Changing a minibinder against a YbaB/EbfC family protein

A histidine on a helix supplies the only aromatic ring in the target site, which also takes in a strand and its flanking loops. The target is a YbaB/EbfC family DNA-binding protein from Mycobacteriaceae, and the binder is a 78-residue minibinder. All structures and binding effects here are computed, and none has been measured in a laboratory.

Target sequence: MAVYEYPDYQAHAAMVAGMKERIQRMNKVLVRLEQEWDNAGMDARSSNHDVALSVDCKGRLMSLSLAEGCTTRYDHIGLEELINATLKKAVTDMNEETLHIEREIGEEARGS

Starting binder sequence: SSEPMKLVLRIDLKKRSATIQVLPADADDLTEEEIEEAEAAGFYVVIEPITSDEEEDAFTRNISRFVREFVERVRAAA

At the start, the binder's second strand pairs with the target's strand: Ala18, Ile20 and Val22 form backbone hydrogen bonds with target Leu66, Leu64 and Met62, respectively. The binder's second helix lies against the target helix carrying His76, Leu79, Glu80 and Ile83. Each trial makes substitutions in the parent sequence, meaning the best binder so far, and is compared with it.

Trial 1 makes p.Arg16His in the second strand, and predicted binding is essentially unchanged. Arginine only grazes the target loop from Ala67 to Thr71, and histidine does much the same, so there seems little to lose in this arrangement. Arg16 stays.

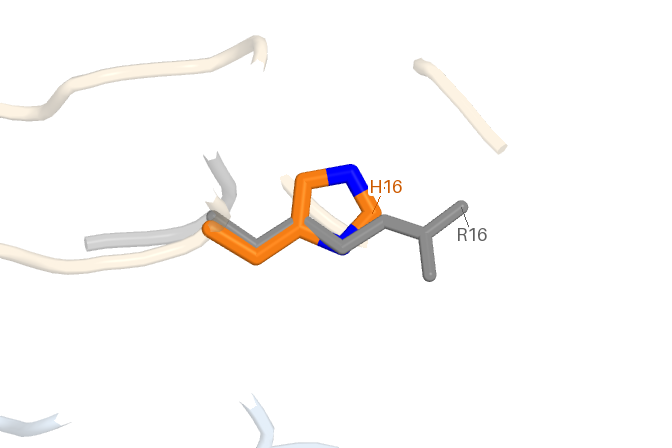
The p.Arg16His site, old binder overlaid on the new pose, with the old side chain gray and the new one orange; target residues, blue in close-ups, are too distant to appear here. Only one of the repeated predictions is pictured each time, with dashes for its possible hydrogen bonds; the text follows the consensus of the predictions, so the two can differ.

Trial 2 combines p.Ala18Gln and p.Ile20Arg in the strand with p.Val67Ala in the second helix. Predicted binding is weaker. The original residues rest against target Leu66, Leu64 and the helix around Leu79, whereas the variant cannot be placed reliably. Bringing polar groups to leucines while shrinking a helix contact is plausibly costly, though no single substitution can be blamed.

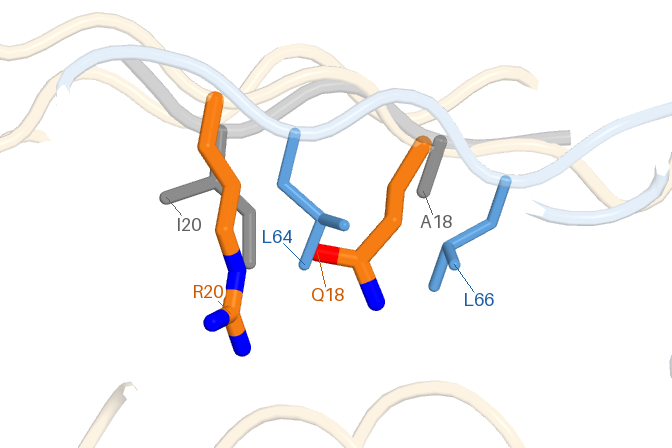
The substitutions p.Ile20Arg and p.Ala18Gln, overlaid on the earlier pose, with target Leu64 and Leu66.

Trial 3 introduces p.Thr19Val in the strand, and predicted binding is improved. Threonine lies against target Ser65, while valine only brushes Leu64 and Ser65, so added contact is not the explanation. Exchanging a hydroxyl for a methyl may instead favor the strand conformation. Val19 enters the parent sequence.

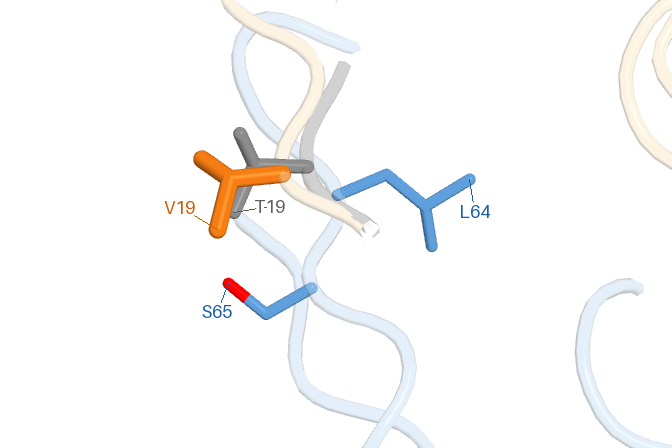
The substitution p.Thr19Val beside target Leu64 and Ser65.

Trial 4 joins p.Ala18Tyr in the strand to p.Glu56Gln and p.Arg75His in the helix, and predicted affinity is lower. Tyr18 keeps the backbone bond to target Leu66, and both it and His75 lean on target Thr71. Neutral Gln56 gives up a salt bridge to target Arg60, which binder Asp53 takes over. Binder Thr60 gains contacts while Phe59 and Val67 lose some, suggesting a helix that sits differently. The set is discarded.

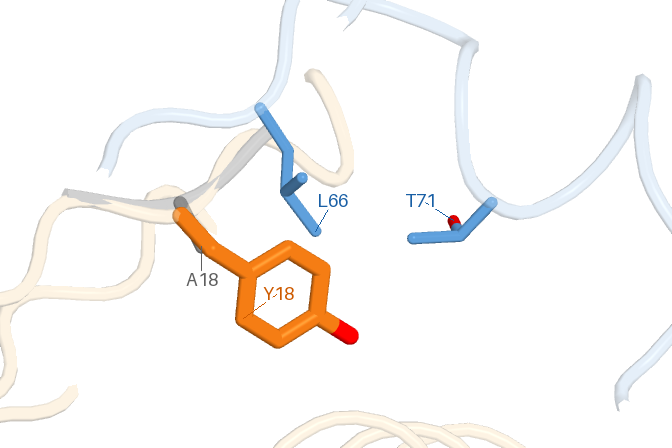
The substitution p.Ala18Tyr with target Leu66 and Thr71.

Trial 5 makes p.Val19Ile in the strand and p.Glu56Ala and p.Arg68Val in the helix. Together they are predicted to stabilize the complex. Ile19 touches the target as lightly as valine, and Ala56 replaces the salt bridge to target Arg60 with simple contact. Where Arg68 meets only target His76, Val68 also reaches Leu79 and Glu80, suggesting that a compact nonpolar group suits this patch. The binder shifts, loosening contacts at Phe59 and Val67, and its Arg16 gains backbone bonds to target Cys70 and Thr71. All three substitutions are carried forward, with their shares unresolved.

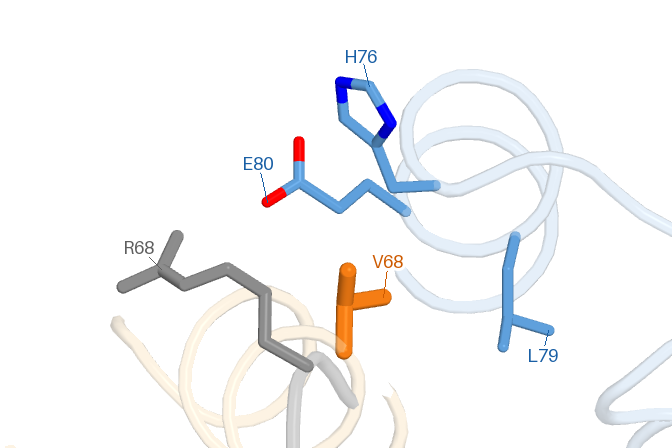
The substitution p.Arg68Val with target His76, Leu79 and Glu80.

Trial 6 tests p.Ala18Lys and p.Val22Ile in the strand with p.Arg75Lys in the helix, and predicted binding is much weaker. Lys75 preserves arginine's hydrogen bond to the backbone of target Thr71. However, the binder moves, positions 18 and 22 lose their pairing with target Leu66 and Met62, and bonds to target Gly69 disappear. The strand may not accommodate the larger side chains.

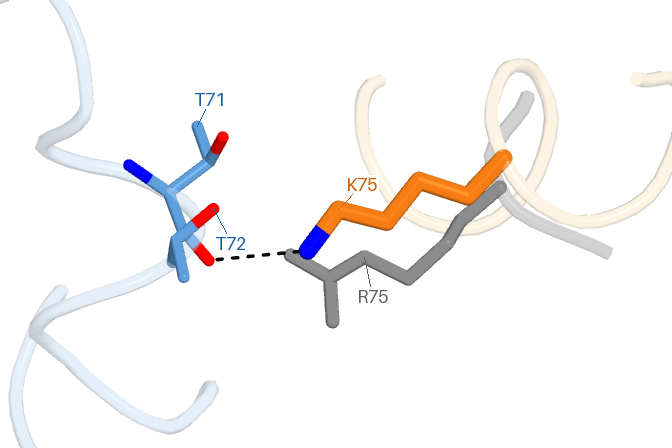
The substitution p.Arg75Lys near target Thr71 and Thr72.

Trial 7 brings p.Ser17Thr to the strand and p.Asp28Pro and p.Thr51Asn to loops. Predicted affinity is higher. Serine only skims the target, whereas Thr17 hydrogen-bonds to the backbone of target Leu66, and its branched shape generally suits strands. Binder Ile19 settles against target Ser65 as Ile20 eases off Leu64. Neither loop position has a lasting target contact before or after, but either could influence the fold. All three join the parent sequence.

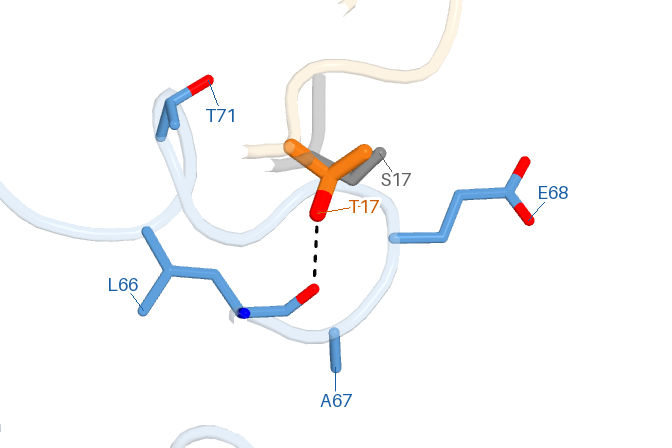
The substitution p.Ser17Thr with target Leu66, Ala67, Glu68 and Thr71.

Trial 8 reverses a loop charge with p.Glu3Lys, and predicted binding is greatly reduced. Neither residue holds a contact with the target. Binder Ile20 regains its fit against target Leu64 and Ile19 leaves Ser65, but these small changes do not explain so large a loss.

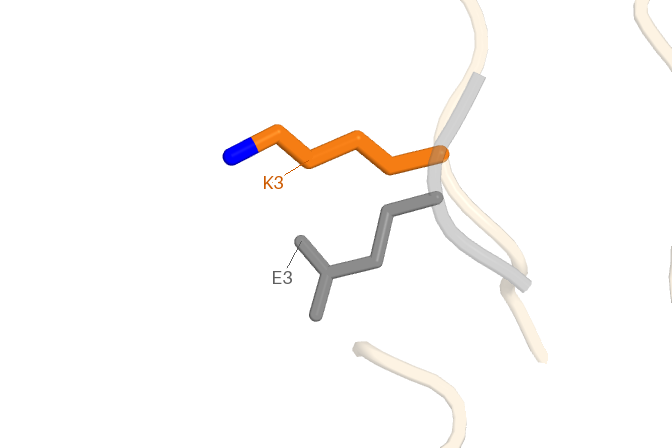
The p.Glu3Lys site, with no target residue near enough to draw.

Trial 9 combines p.Val22Glu in the strand with p.Ala56Leu and p.Glu72Arg in the helix, a set predicted to destabilize the complex severely. Glu22 forms a salt bridge with target Arg60, but loses valine's pairing with Met62 and approaches the target's similarly charged Asp56. Leu56 makes fuller contact with target Arg60, while Arg72 loses glutamate's hydrogen bond to target His76. The binder shifts, and the new salt bridge apparently cannot repay the losses.

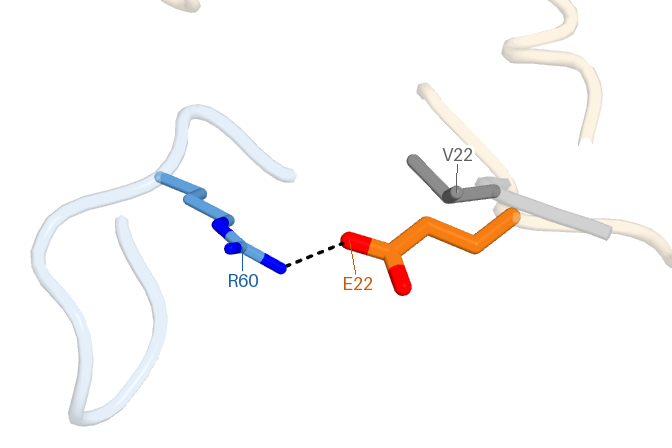
The substitution p.Val22Glu near target Arg60, with the old binder overlaid on the new pose.

Trial 10 places p.Arg75Glu near the end of the helix. Predicted affinity is far lower. Arg75 lies against target Thr71 and hydrogen-bonds to its backbone and side chain; with glutamate, no dependable complex emerges. Glutamate is shorter and cannot donate those bonds, and nearby target Asp75 may repel it.

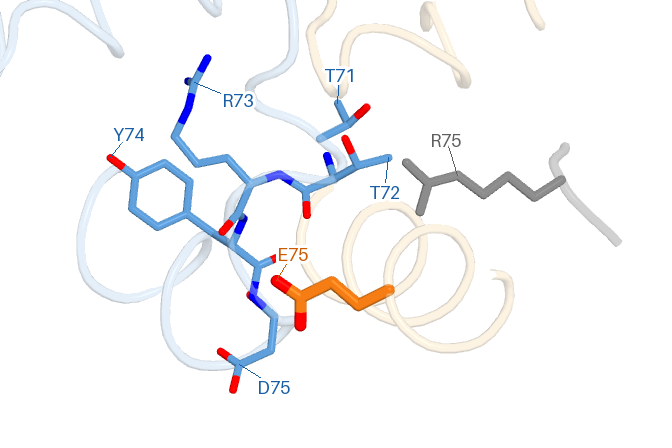
The substitution p.Arg75Glu, overlaid on the earlier pose, with target Thr71 through Asp75.

Trial 11 makes p.Ile20Gln in the strand and p.Asp57Tyr and p.Arg75Lys in the helix, and predicted binding is much weaker. In the parent sequence these positions bond to target Leu64, Arg60 and Thr71, respectively. The variant's placement is uncertain, but tyrosine cannot reproduce aspartate's salt bridge, and polar glutamine may suit the leucine surroundings poorly.

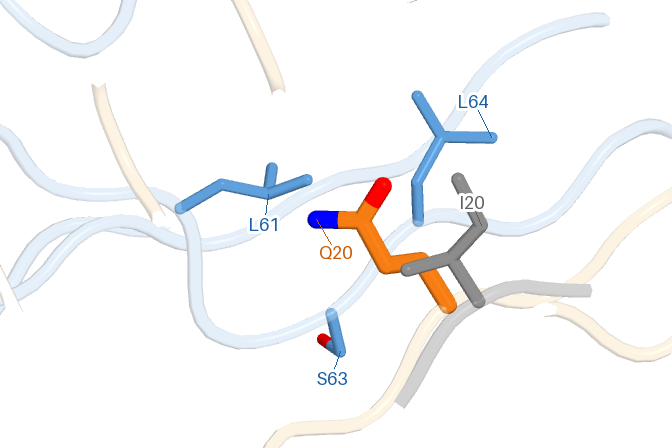
The substitution p.Ile20Gln, overlaid on the earlier pose, with target Leu61, Ser63 and Leu64.

Trial 12 tests p.Thr17Asn and p.Ala18Leu in the strand with p.Arg65Trp in the helix. Predicted binding is sharply reduced. Both strand positions keep their hydrogen bonds to target Leu66, and tryptophan, like arginine, just grazes target Glu80. Yet Leu18 loses alanine's snug fit against Leu66, and binder Arg16 loses backbone bonds to target Gly69 and Cys70. Extra bulk may disturb the strand's approach to the loop.

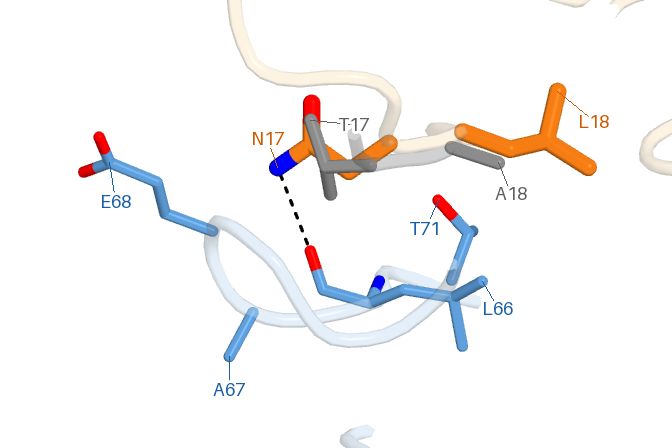
The substitutions p.Thr17Asn and p.Ala18Leu with target Leu66, Ala67, Glu68 and Thr71.

Trial 13 introduces p.Lys15Arg in a loop and p.Ile19Tyr and p.Gln21Glu in the strand, and predicted affinity is much lower. Arg15 lacks lysine's contacts with target Glu68 and Gly69, position 19 moves from target Ser65 to Ser63, and position 21 loses its faint touch on target Met62. Binder Arg16 also loses bonds to the target loop, consistent with the strand sliding out of alignment.

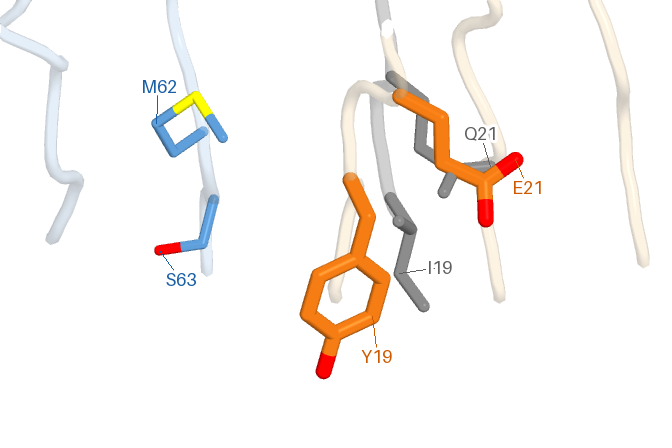
The substitutions p.Ile19Tyr and p.Gln21Glu near target Met62 and Ser63, with the old binder overlaid on the new pose.

Trial 14 joins p.Lys15Asn in the loop to p.Thr60Ile and p.Val68Phe in the helix. Predicted binding is far weaker, and no trustworthy arrangement is found. Thr60 nestles among target Arg60, Leu61 and Leu87 and hydrogen-bonds to the Leu61 backbone, which an isoleucine side chain cannot do. Phenylalanine may crowd valine's patch, and asparagine may lose lysine's contact with target Glu68.

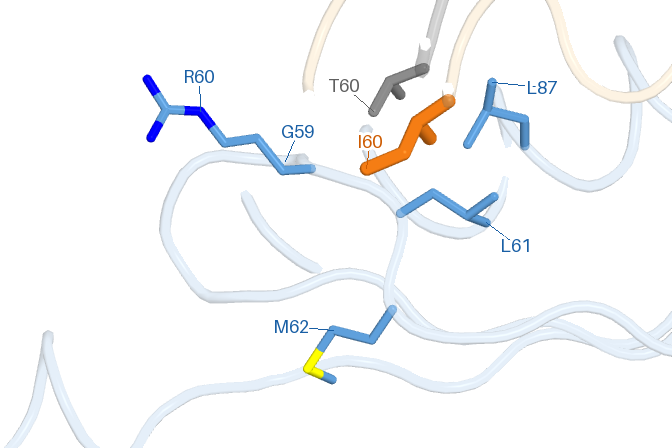
The substitution p.Thr60Ile, overlaid on the earlier pose, with target Gly59 through Met62 and Leu87.

Trial 15 combines p.Glu3Lys with two reversions, p.Thr17Ser and p.Val68Arg, and predicted binding is reduced. Ser17 rests on target Ala67 but lacks threonine's bond to Leu66, and Arg68 trades valine's broad contact for a glancing one with target His76. Lys3 remains off the interface. The loss is smaller than with p.Glu3Lys alone, perhaps because the binder repositions, so effects do not simply add.

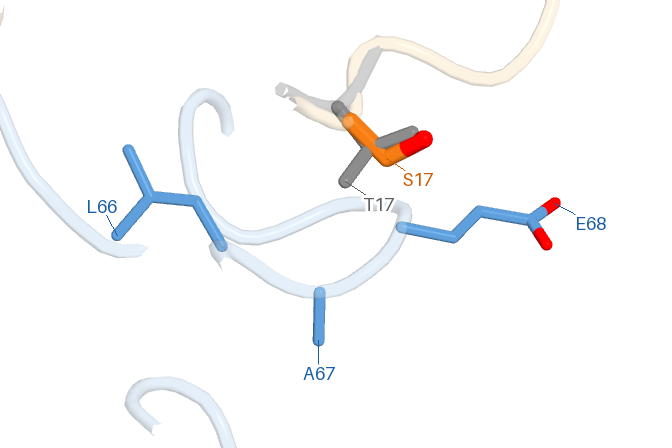
The substitution p.Thr17Ser near target Leu66, Ala67 and Glu68, with the old binder overlaid on the new pose.

Trial 16 isolates p.Val22Ile, which is predicted to destabilize the complex greatly. Isoleucine keeps both the backbone bond and the close contact with target Met62, while binder Ile19 and Glu72 ease away from target Ser65 and His76. The extra carbon may strain a tight fit, although the contacts hardly account for the size of the effect.

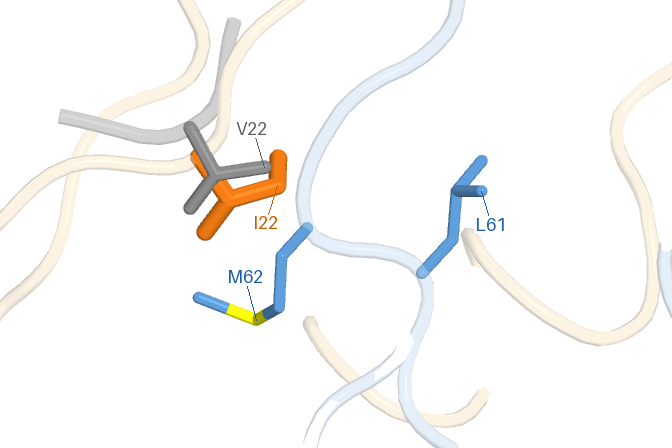
The substitution p.Val22Ile with target Leu61 and Met62.

Trial 17 makes p.Arg16Ser in the strand, and predicted binding is weaker. Arg16 now hydrogen-bonds along the target loop from Gly69 to Thr72, whereas serine only skims that loop in a shifted binder. Many of these bonds use the backbone, so arginine's side chain probably helps position it. Histidine may be tolerated in trial 1 because that parent sequence lacks this network.

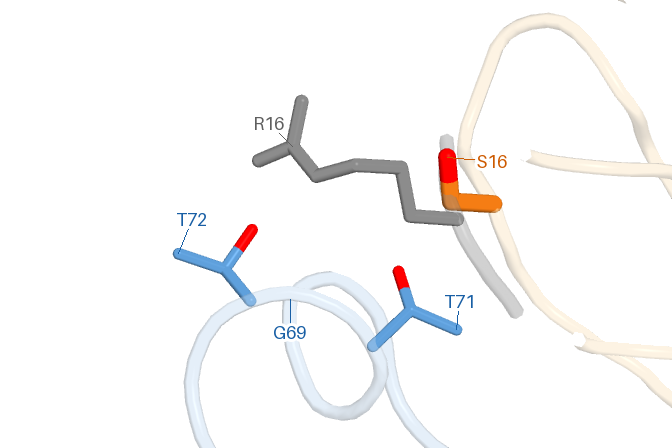
The substitution p.Arg16Ser with target Gly69, Thr71 and Thr72.

Trial 18 tests p.Ile19Met and p.Ile20Met in the strand with p.Val67Thr in the helix. Predicted affinity is far lower. The parent residues meet target Ser65, Leu64 and Ile83, respectively, but the variant has no reliable position on the target. Flexible methionines may support the strand less well, and threonine would bring a hydroxyl to a nonpolar contact.

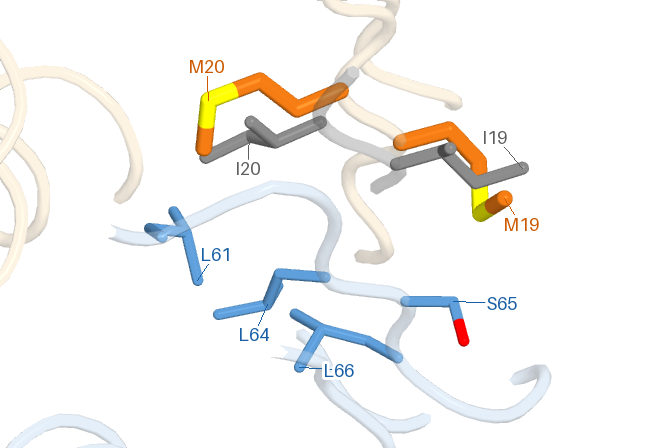
The substitutions p.Ile20Met and p.Ile19Met, overlaid on the earlier pose, with target Leu61, Leu64, Ser65 and Leu66.

Trial 19 makes p.Lys15Arg alone, and predicted binding is about the same. Arginine, also long and positive, keeps the contact with target Glu68 and the backbone bond to Gly69. The loss in trial 13 therefore probably involves its other substitutions. Lys15 stays.

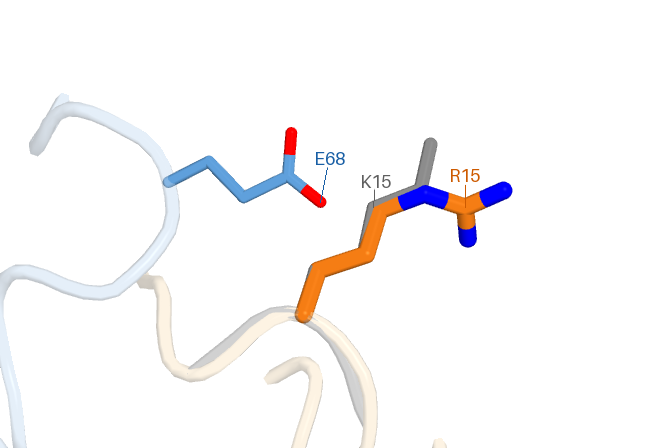
The substitution p.Lys15Arg beside target Glu68.

The best design is the one from trial 7, with a confidently modelled interface and much stronger predicted binding than the start. Relative to the start, it carries p.Ser17Thr, p.Thr19Ile, p.Asp28Pro, p.Thr51Asn, p.Glu56Ala and p.Arg68Val.

Final binder sequence: SSEPMKLVLRIDLKKRTAIIQVLPADAPDLTEEEIEEAEAAGFYVVIEPINSDEEADAFTRNISRFVVEFVERVRAAA

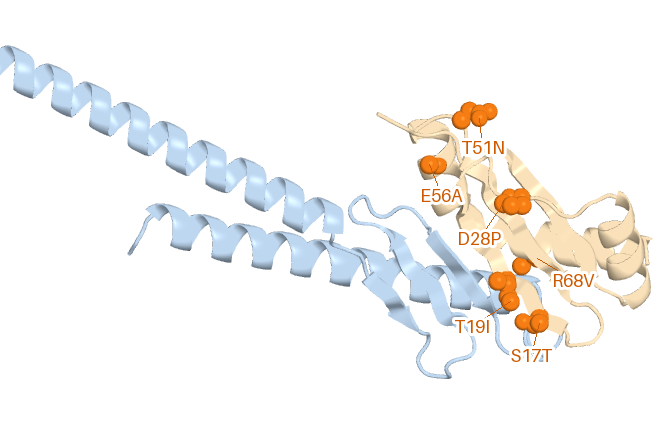
The final complex, with the target pale blue, the binder pale orange and side chains that differ from the start as orange spheres.

For this target, the predictions favor a binder strand that pairs with target Met62, Leu64 and Leu66. They favor small alanine at binder position 18, side chains branched near the backbone at 17, 19 and 20, and valine at 22, where even isoleucine is costly. The target loop from Glu68 to Thr72 is best served by lysine or arginine at binder position 15 and arginines at 16 and 75.

Along the binder helix, the predictions favor Asp53 and Asp57 beside target Arg60, a hydrogen-bonding Thr60 by target Leu61, compact valines at 67 and 68 against the target helix, and Glu72 by target His76. They disfavor bulky or charged replacements at binder positions 18, 20 and 22, serine at 16, and charge reversal at 75 or, for unclear reasons, at 3. Only positions 3, 15, 16, 19, 22 and 75 are tested singly, so the other preferences are inferences from modelled contacts and combined substitutions.